# An antibody Fv against a Caldilineaceae DUF2442 protein

The binder covers a patch of loops and short helices on a DUF2442 domain-containing protein from Caldilineaceae, where acidic side chains lie among aromatic ones.

Target sequence: MLLHVTSVEVLDDFRLYVHFNNGEAGIADLMPELYGEVFEPLRNPDLFRKVYLTSRTIEWPNGADFAPEYLLSLVQNQEQVKA

Starting Fv: VH: QVQLQQPGAELVKPGASVKLSCKASGYDFANHYMNWVKQRPGQGLEWIGNIYPEAGIINYNERFKSKATLTVDTSSSTAYMQLSSLTSDDSAVYYCARLGATRKTNGYWGQGTLVTVSA VL: EIVMTQAAPSVPVTPGESVSISCRSSKSLLVGNRDNNLYWFLQRPGQSPQLLIYRASNRASGVPDRFSGSGSGTAFTLRISRVEAEDVGVYYCLQDLDYPYTFGAGTKLELK

Computed backbone of the complex, before any changes:
């Protein structure tokens, strides 16, 4: 089964609530990820909130994205909340 | 297609200022850092600073903080760098560039502007 | 400020050979537990630099698969298999973890 993100909701403090097509869901804390030319701009809350779904994952207007598998690993490192 | 268009050359006098332009096309100019990089003849690359047009965020290399001033005109998708109090040490090629990439976005460099400071 | 070191100022190579170019950083470039803030550029004679590798191991669009990046943390390698004449130029590494962004001094690839 090809993993993909099915929904995203922006939380406070650079966190996202994400759902996956495998039935998993939870919080991805992205604060430790916001480094470098592409990802550092996401430290601006106005840009961070503009995240959107693509066919497989999430993306921001500047082209930043994460692999669905990596997002799932972030969710699994946090306390998971099943929907 | 992404393009960063820079004038090819500028001839300037010592003590003067010059404002270098970088006209962007083919991408969402407002939502990407624009970097400026210096390269003296036969030398390596030195990062000057960058600017994020949408938020107006500017970061300078401390070595260039009194030399360079970065601005943008979002309506024309043009980035600018003003170099002040020019000396012969400022003779170099100056590039504008997007340095980073993702699966969907690439890094791109302008062709560079050769600044020659001569009496 | 993060210092980027390319120990070899030049590397001679015979066409068809494989070559490796090294870059080391004074600080780990790894963010989270996954990405390294390390890039490789090629500047051919008379041209502006061109992105080859982003985030240590990802080939930029349009770059031939004979170019590959590897390494993590503080030590990185650009590998070029079956070197061609068009690969001649200066290779630079760059870190974008912390400001100011810093380049290595460059490694010139020369044909023997």
């Amino acid at each position: 089964m090809l993993l993909h993100v099915t929904s995203v909701e922006v939380l406070d403090d650079f966190r996202l609530y994400v759902h996956f097509n495998n039935g998993e869901a939870g919080i991805a804390d992205l604060m430790p990820e916001l480094y470098g030319e592409v990802f550092e701009p996401l430290r601006n809350p106005d840009l961070f909130r503009k995240v959107y779904l693509t066919s497989r994952t999430i993306e921001w207007p500047n082209g930043a994205d994460f692999a669905p598998e990596y997002l799932l690993s972030l969710v699994q490192n946090q306390e998971q909340v099943k929907a | 297609q992404v393009q960063l268009q820079q004038p090819g050359a500028e001839l300037v006098k010592p003590g003067a200022s010059v404002k270098l332009s970088c006209k962007a096309s083919g991408y969402d100019f407002a939502n990407h850092y624009m970097n400026w990089v210096k390269q003296r003849p036969g030398q390596g690359l030195e990062w000057i600073g960058n600017i994020y047009p949408e938020a107006g965020i500017i970061n300078y290399n401390e070595r260039f903080k009194s030399k360079a001033t970065l601005t943008v005109d979002t309506s024309s998708s043009t980035a600018y760098m003003q170099l002040s109090s020019l000396t012969s040490d400022d003779s170099a090629v100056y590039y504008c560039a997007r340095l980073g990439a993702t699966r969907k976005t690439n890094g791109y460099w302008g062709q560079g502007t050769l600044v020659t400071v001569s009496a | 400020e993060i210092v980027m070191t390319q120990a070899a100022p030049s590397v001679p190579v015979t066409p068809g050979e494989s070559v490796s170019i090294s870059c080391r950083s004074s600080k780990s470039l790894l963010v989270g537990n996954r990405d390294n803030n390390l890039y490789w550029f090629l500047q051919r004679p008379g041209q502006s630099p061109q992105l080859l590798i982003y985030r240590a191991s990802n080939r930029a669009s349009g770059v031939p698969d004979r170019f590959s990046g590897s390494g993590s943390g503080t030590a990185f390698t650009l590998r070029i298999s079956r070197v061609e004449a068009e690969d001649v130029g200066v290779y630079y590494c760059l870190q974008d973890l912390d400001y100011p962004y810093t380049f290595g001094a460059g490694t010139k690839l020369e044909l023997k």

Heavy-chain residues carry the prefix H:, light-chain residues L:, and target residues none. Numbering is sequential along each chain. All structures and outcomes here are computed, so each verdict on binding is a prediction from a modeled interface. Each variant is made from, and compared with, the best design so far.

## The heavy-chain rim and the area around Glu37

Q: What does H:Ile57Trp do in CDR-H2?

A: It is superior by the score and is carried forward. Isoleucine has no lasting contact with the target, whereas tryptophan lies against Arg43 and Asn44. The larger ring probably bridges a gap at the rim.

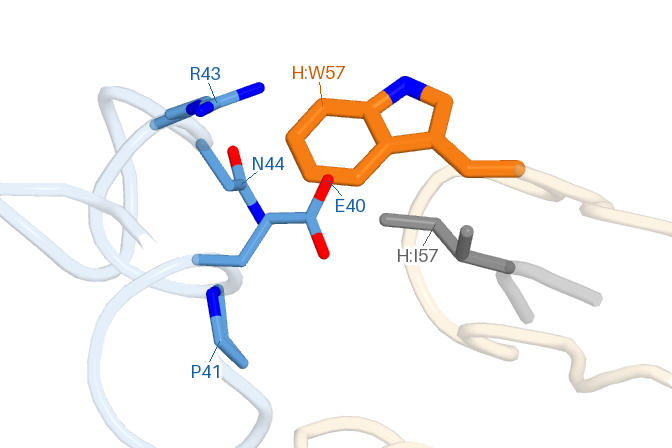
H:Ile57Trp near target Glu40, Pro41, Arg43 and Asn44, with the old side chain gray, the new one orange and the target blue. The close-ups each come from a single predicted structure, whose polar contacts are dashed; the text goes by what most predictions agree on, which may be fewer bonds.

Q: How do H:Asn31Gly, H:His32Ser, H:Asn35Gly and L:Asp96Lys fare together?

A: The variant is far inferior by the score. The original heavy-chain residues touch Leu47 and Asn62 and hydrogen-bond to Glu37, while L:Asp96 meets Gly36 and the Glu37 backbone. The variant cannot be placed reliably, so its contacts are unknown and no single mutation can be blamed.

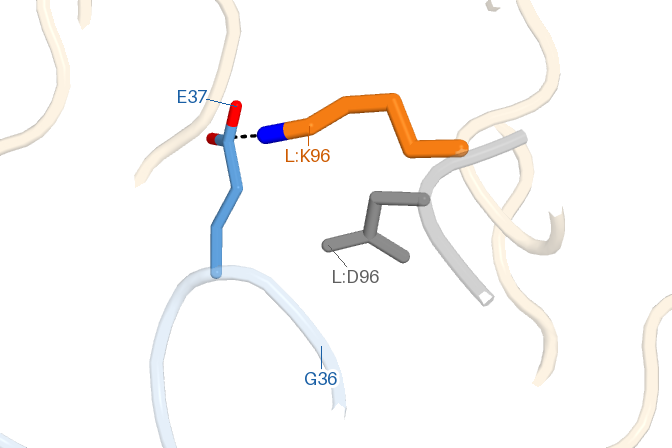
L:Asp96Lys beside target Gly36 and Glu37.

Q: What about H:Leu99Lys in CDR-H3, next to Glu37?

A: This is predicted to destabilize the complex. Lysine keeps leucine's backbone hydrogen bond to Glu37 and adds a salt bridge, so the contacts alone do not explain the loss. Perhaps burying the charge costs more than the pairing returns.

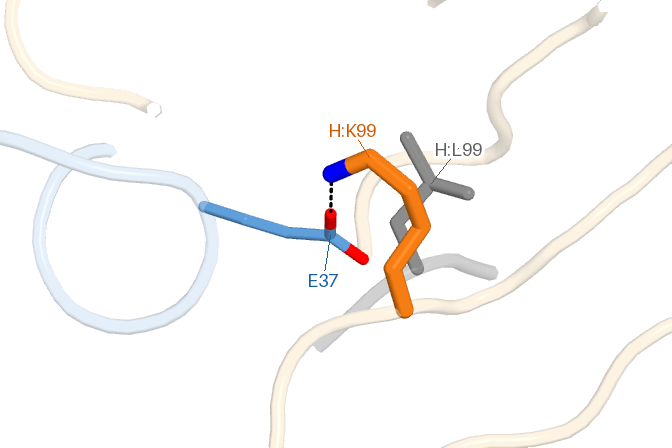
H:Leu99Lys beside target Glu37.

## CDR-L1 and the neighboring loops

Q: What follows from H:Glu54Gly, L:Gly32Arg, L:Asn33Gly and L:Arg55Phe?

A: Together they are predicted to stabilize the complex, and all four stay. H:Gly54 removes a negative charge near Asp46. L:Gly32 and L:Asn33 give up hydrogen bonds to Tyr70 and Glu33, but L:Arg32 bonds to the backbone of Glu33 and Tyr35 and rests against Phe39 and Phe66.

L:Phe55 covers Val38 and Phe39, a nonpolar spot that arginine hardly reaches, and the unchanged L:Arg34 gains a salt bridge with Asp65. Any of these changes could contribute.

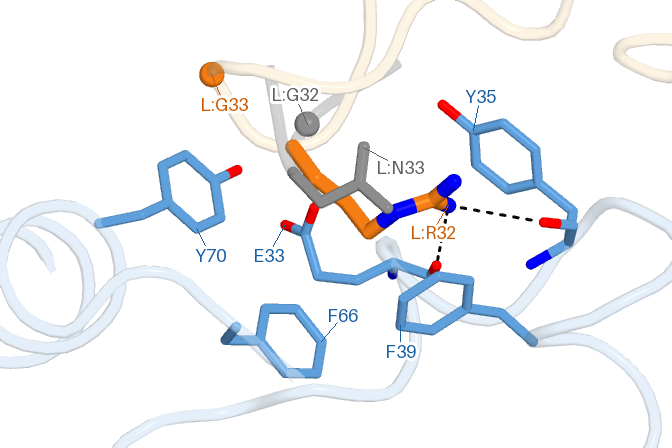
L:Gly32Arg and L:Asn33Gly among target Glu33, Tyr35, Phe39, Phe66 and Tyr70.

Q: Where do H:Tyr52Gln, H:Gly100Gln, L:Arg32His and L:Tyr99Phe lead?

A: They are predicted to destabilize the complex greatly. The replaced residues hydrogen-bond to Asn44, Glu37, the Glu33 and Tyr35 backbone, and Glu40, respectively. Phenylalanine lacks the hydroxyl for that last bond, but with no trustworthy model of the bound variant, the cause remains open.

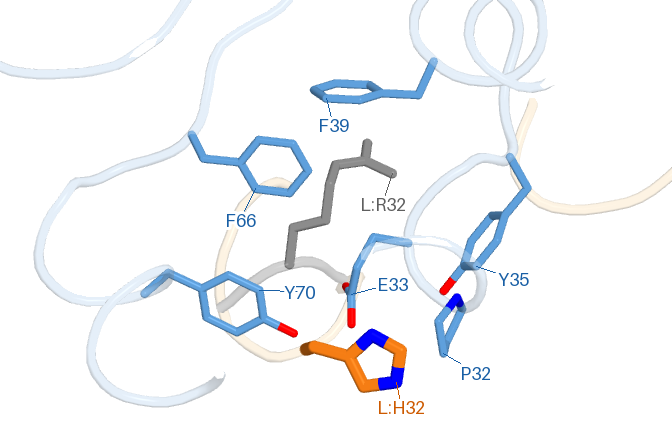
L:Arg32His, laid onto the earlier design's pose, near target Glu33, Tyr35, Phe39, Phe66 and Tyr70.

Q: How does the combination of H:Leu99Asn, L:Gly33Asp and L:Asp35Trp compare?

A: By the score it is far inferior. H:Asn99 retains the backbone bond to Glu37, and L:Asp33 finds no stable partner. L:Trp35 reaches Phe39, Phe66 and Tyr70, far more than aspartate does. However, L:Arg32 loses its bonds to the target backbone and its contact with Phe39, suggesting competition for the same aromatic surface.

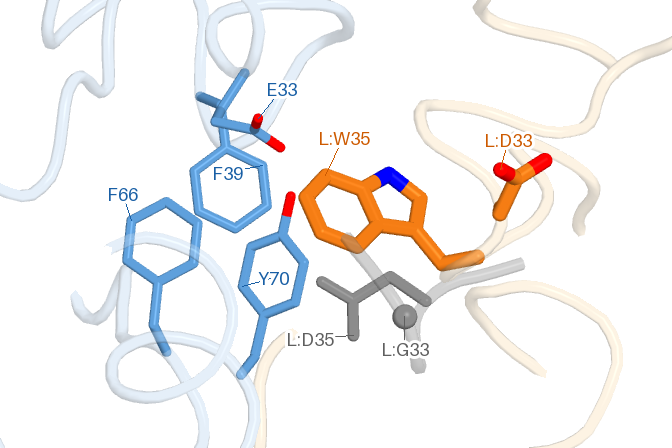
L:Asp35Trp and L:Gly33Asp near target Glu33, Phe39, Phe66 and Tyr70.

## Glu37, Glu40 and the CDR-H3 contacts

Q: What happens with H:Asn35Arg, H:Tyr52Thr, H:Gly100Asp and L:Tyr101Asn?

A: A large destabilization is predicted. H:Arg35 turns a hydrogen bond with Glu37 into a salt bridge, but H:Asp100 loses glycine's backbone bond and sets a negative charge against that same glutamate. H:Thr52 keeps Pro41 but not Asn44, and L:Asn101 drops an already faint contact. H:Tyr33 also trades its bond to Glu40 for one to Glu37, so the polar network appears rearranged.

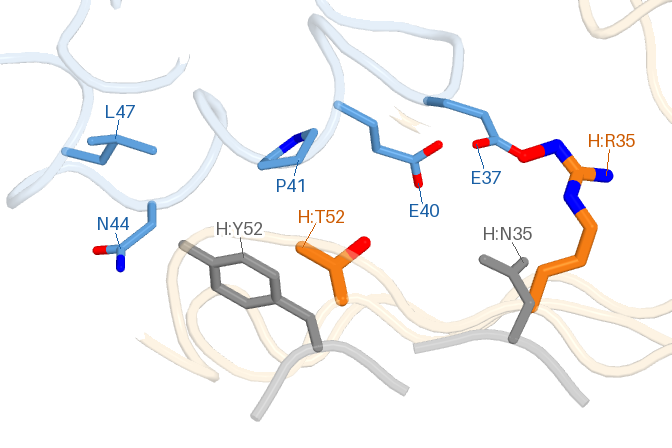
H:Tyr52Thr and H:Asn35Arg with target Glu37, Glu40, Pro41, Asn44 and Leu47.

Q: And H:Tyr52His with H:Lys104Ile and L:Asp96Ile?

A: This set is far inferior by the score. H:His52 loses Asn44, H:Ile104 touches Glu59 without lysine's salt bridge, and L:Ile96 cannot make aspartate's hydrogen bond to the Glu37 backbone. H:Leu99 and H:Gly100 also release Glu37. Greasy side chains seem poor substitutes at these polar contacts.

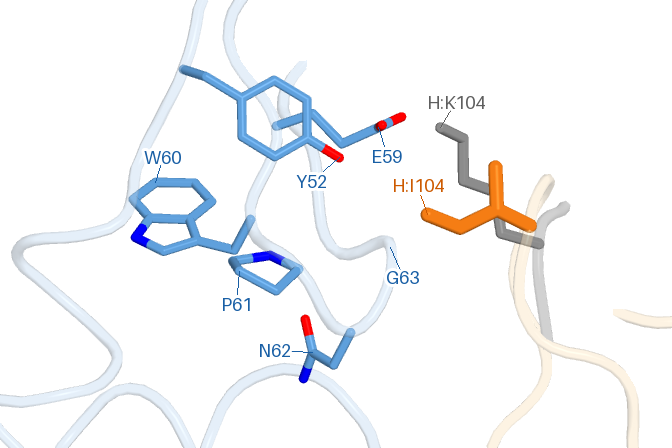
H:Lys104Ile near target Glu59, Trp60, Pro61, Asn62 and Gly63.

Q: What comes of H:Leu99Arg, L:Arg32His and L:Arg34Lys?

A: The prediction is a much less stable complex. H:Arg99 adds a salt bridge to Glu37, as lysine does there. L:His32 keeps aromatic contacts but loses the bond to Tyr35, and L:Lys34 leaves Asp65 and only grazes Ala67. Arginine's reach and broad hydrogen-bonding tip may matter at both light-chain sites.

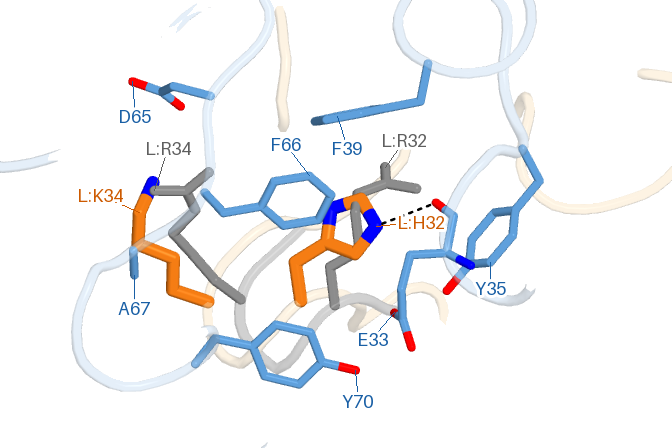
L:Arg32His and L:Arg34Lys near target Glu33, Tyr35, Phe39, Asp65, Phe66 and Ala67.

## Tyr35, Phe39 and Asn62

Q: How do L:Arg32Pro, L:Asn37Leu and L:Phe55Arg score?

A: The variant is inferior by the score. L:Leu37 gains contact with Tyr35, but proline cannot reproduce arginine's hydrogen bonds and aromatic packing, and L:Arg55 abandons Val38 and Phe39. L:Arg34 shifts toward Phe39 and Phe66, giving up Asp65. These losses plausibly outweigh the gains.

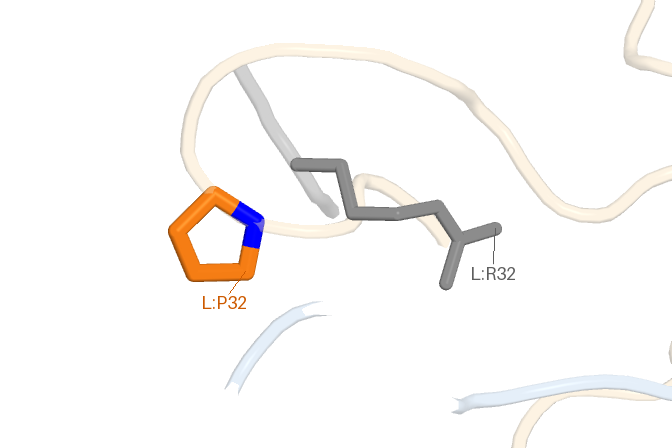
L:Arg32Pro, with the old binder laid onto the new pose and no target residue close enough to be drawn.

Q: What if L:Asn37Leu comes with H:His32Tyr and H:Thr105Ser?

A: The three are predicted to stabilize the complex, and this becomes the best design so far. H:Tyr32 touches Asn62 as histidine does, while H:Ser105 has less contact with it than threonine. L:Leu37 again settles against Tyr35, which asparagine only brushes. That nonpolar contact is a plausible source of the gain, though no variant tests it alone.

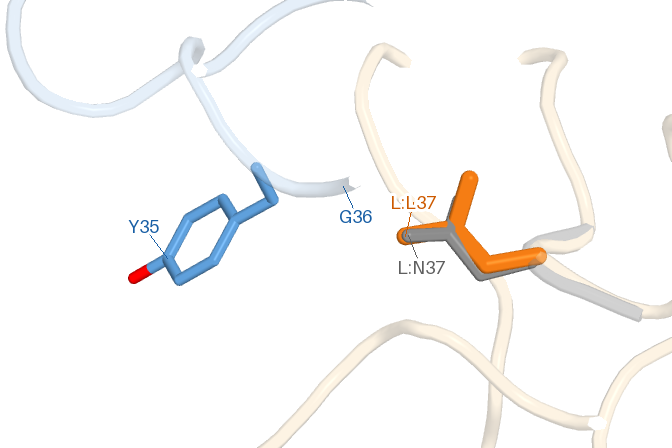
L:Asn37Leu beside target Tyr35 and Gly36.

## Side chains around Glu37 and Asp65

Q: What does H:Leu99Ile do?

A: It is about level by the score, so leucine stays. Both residues bond to Glu37 through their backbone, and a similar nonpolar side chain apparently leaves that arrangement undisturbed.

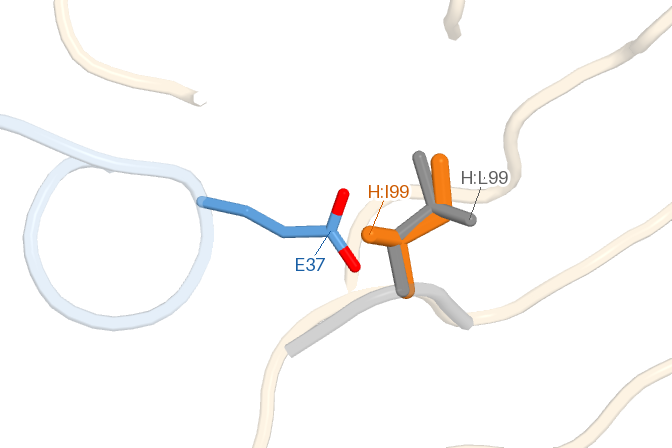
H:Leu99Ile beside target Glu37.

Q: What is the effect of H:Tyr33Arg, H:Tyr52Phe, L:Asp96Asn and L:Leu97Ile?

A: They are predicted to destabilize the complex sharply. H:Arg33 forms a salt bridge with Glu40 but loses tyrosine's packing across Glu37, Glu40 and Pro41. H:Phe52 keeps its packing without the hydrogen bond to Asn44. L:Asn96 still bonds to Glu37 and L:Ile97 still touches Tyr35, so suspicion falls on the lost tyrosines, without proof.

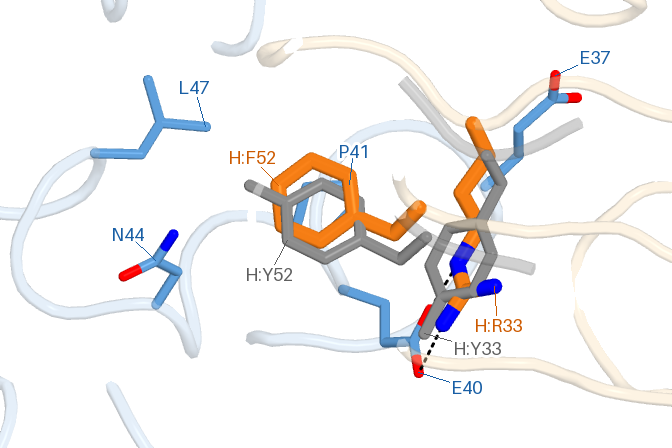
H:Tyr33Arg and H:Tyr52Phe near target Glu37, Glu40, Pro41, Asn44 and Leu47.

Q: Suppose H:Tyr52Phe is joined by H:Thr102Ser, L:Asp96Tyr and L:Leu97Arg?

A: The result is far inferior by the score. H:Phe52 now loses Asn44 entirely, and H:Ser102, a methyl group short of threonine, loses Val38. L:Tyr96 touches Glu37 without a hydrogen bond, and L:Arg97 keeps little contact with Tyr35. The CDR-H3 backbone bonds to Glu37 also disappear, suggesting a looser center.

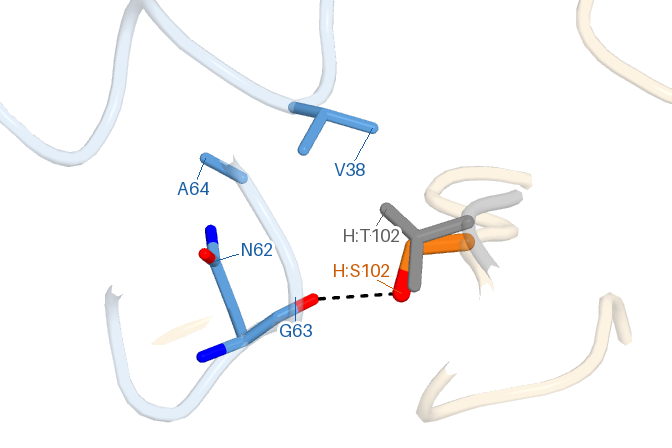
H:Thr102Ser near target Val38, Asn62, Gly63 and Ala64.

Q: How do the conservative mutations H:Arg98Lys, H:Thr102Ser, H:Ser105Asn and L:Arg34Lys fare?

A: Their predicted effect is destabilizing. H:Lys98 loses a marginal contact with Glu37, H:Ser102 again loses Val38, and H:Asn105 remains on the fringe of Asn62. L:Lys34 keeps the Asp65 salt bridge but not the bond to its backbone. H:Leu99 and H:Gly100 release Glu37, so even modest changes may unseat CDR-H3.

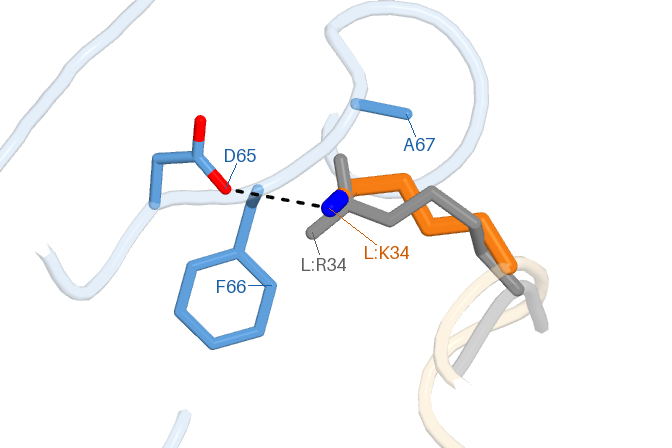
L:Arg34Lys beside target Asp65, Phe66 and Ala67.

Q: What about H:Leu99Pro, L:Asp96Glu, L:Leu97Lys and L:Tyr101Ile?

A: By the score, this variant is far inferior. Proline has no backbone NH to donate to Glu37, and the neighboring H:Gly100 bond goes too. L:Glu96 brings like charge close to Glu37 in place of a hydrogen bond, and L:Lys97 leaves Tyr35. New packing of L:Ile101 against Glu37 evidently does not compensate.

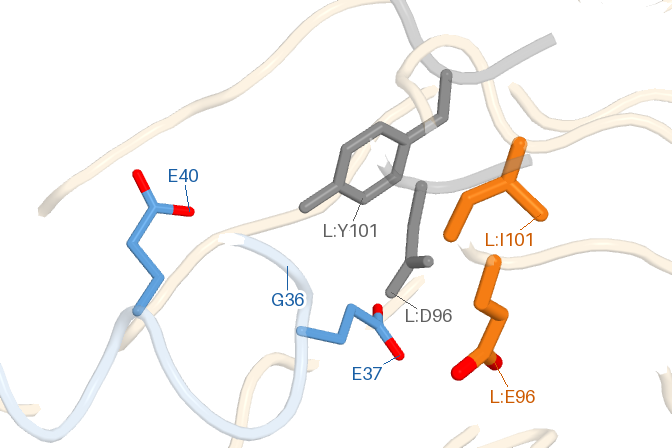
L:Asp96Glu and L:Tyr101Ile near target Gly36, Glu37 and Glu40.

## What this surface wants

The overall best design carries H:His32Tyr, H:Glu54Gly, H:Ile57Trp, H:Thr105Ser, L:Gly32Arg, L:Asn33Gly, L:Asn37Leu and L:Arg55Phe. It is far superior to the start by the score, with a confidently modeled interface.

Its sequence: VH: QVQLQQPGAELVKPGASVKLSCKASGYDFANYYMNWVKQRPGQGLEWIGNIYPGAGWINYNERFKSKATLTVDTSSSTAYMQLSSLTSDDSAVYYCARLGATRKSNGYWGQGTLVTVSA VL: EIVMTQAAPSVPVTPGESVSISCRSSKSLLVRGRDNLLYWFLQRPGQSPQLLIYFASNRASGVPDRFSGSGSGTAFTLRISRVEAEDVGVYYCLQDLDYPYTFGAGTKLELK

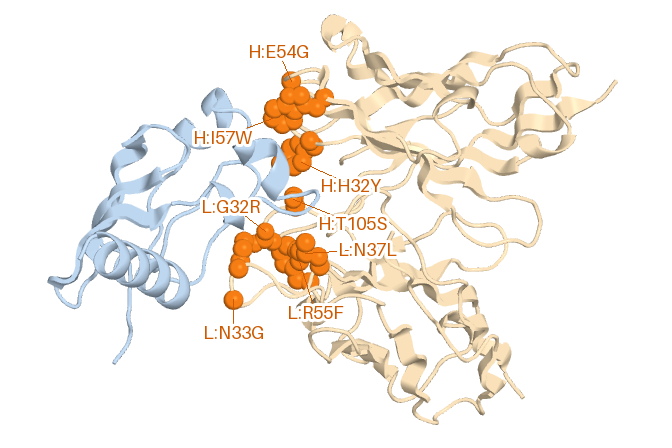
The whole final complex, with the target pale blue, the binder pale orange and the side chains that differ from the start as orange spheres.

At the center, the predictions favor neutral hydrogen-bond donors for the Glu37 side chain: H:Asn35 and the backbone of H:Leu99 and H:Gly100, with leucine or isoleucine serving equally at H:99. L:Asp96 holds the Glu37 backbone. Tyrosines at H:33 and L:99 serve Glu40, and H:Tyr52 serves Pro41 and Asn44.

Around this center they favor large or nonpolar side chains: H:Trp57 on Arg43 and Asn44, L:Phe55 on Phe39, L:Leu37 and L:Leu97 on Tyr35, and H:Thr102 on Val38. Positive residues fit farther out, with L:Arg32 against the aromatic patch and nearby backbone, L:Arg34 at Asp65 and H:Lys104 at Glu59. Most of these preferences are inferred from grouped mutations, with H:57 and H:99 the only positions tested alone.

The predictions disfavor adding charge of either sign around Glu37, giving up the tyrosines' hydrogen bonds, and crowding L:Arg32. Although the surface is acidic, every variant that adds a salt bridge to Glu37 or Glu40 is inferior by the score.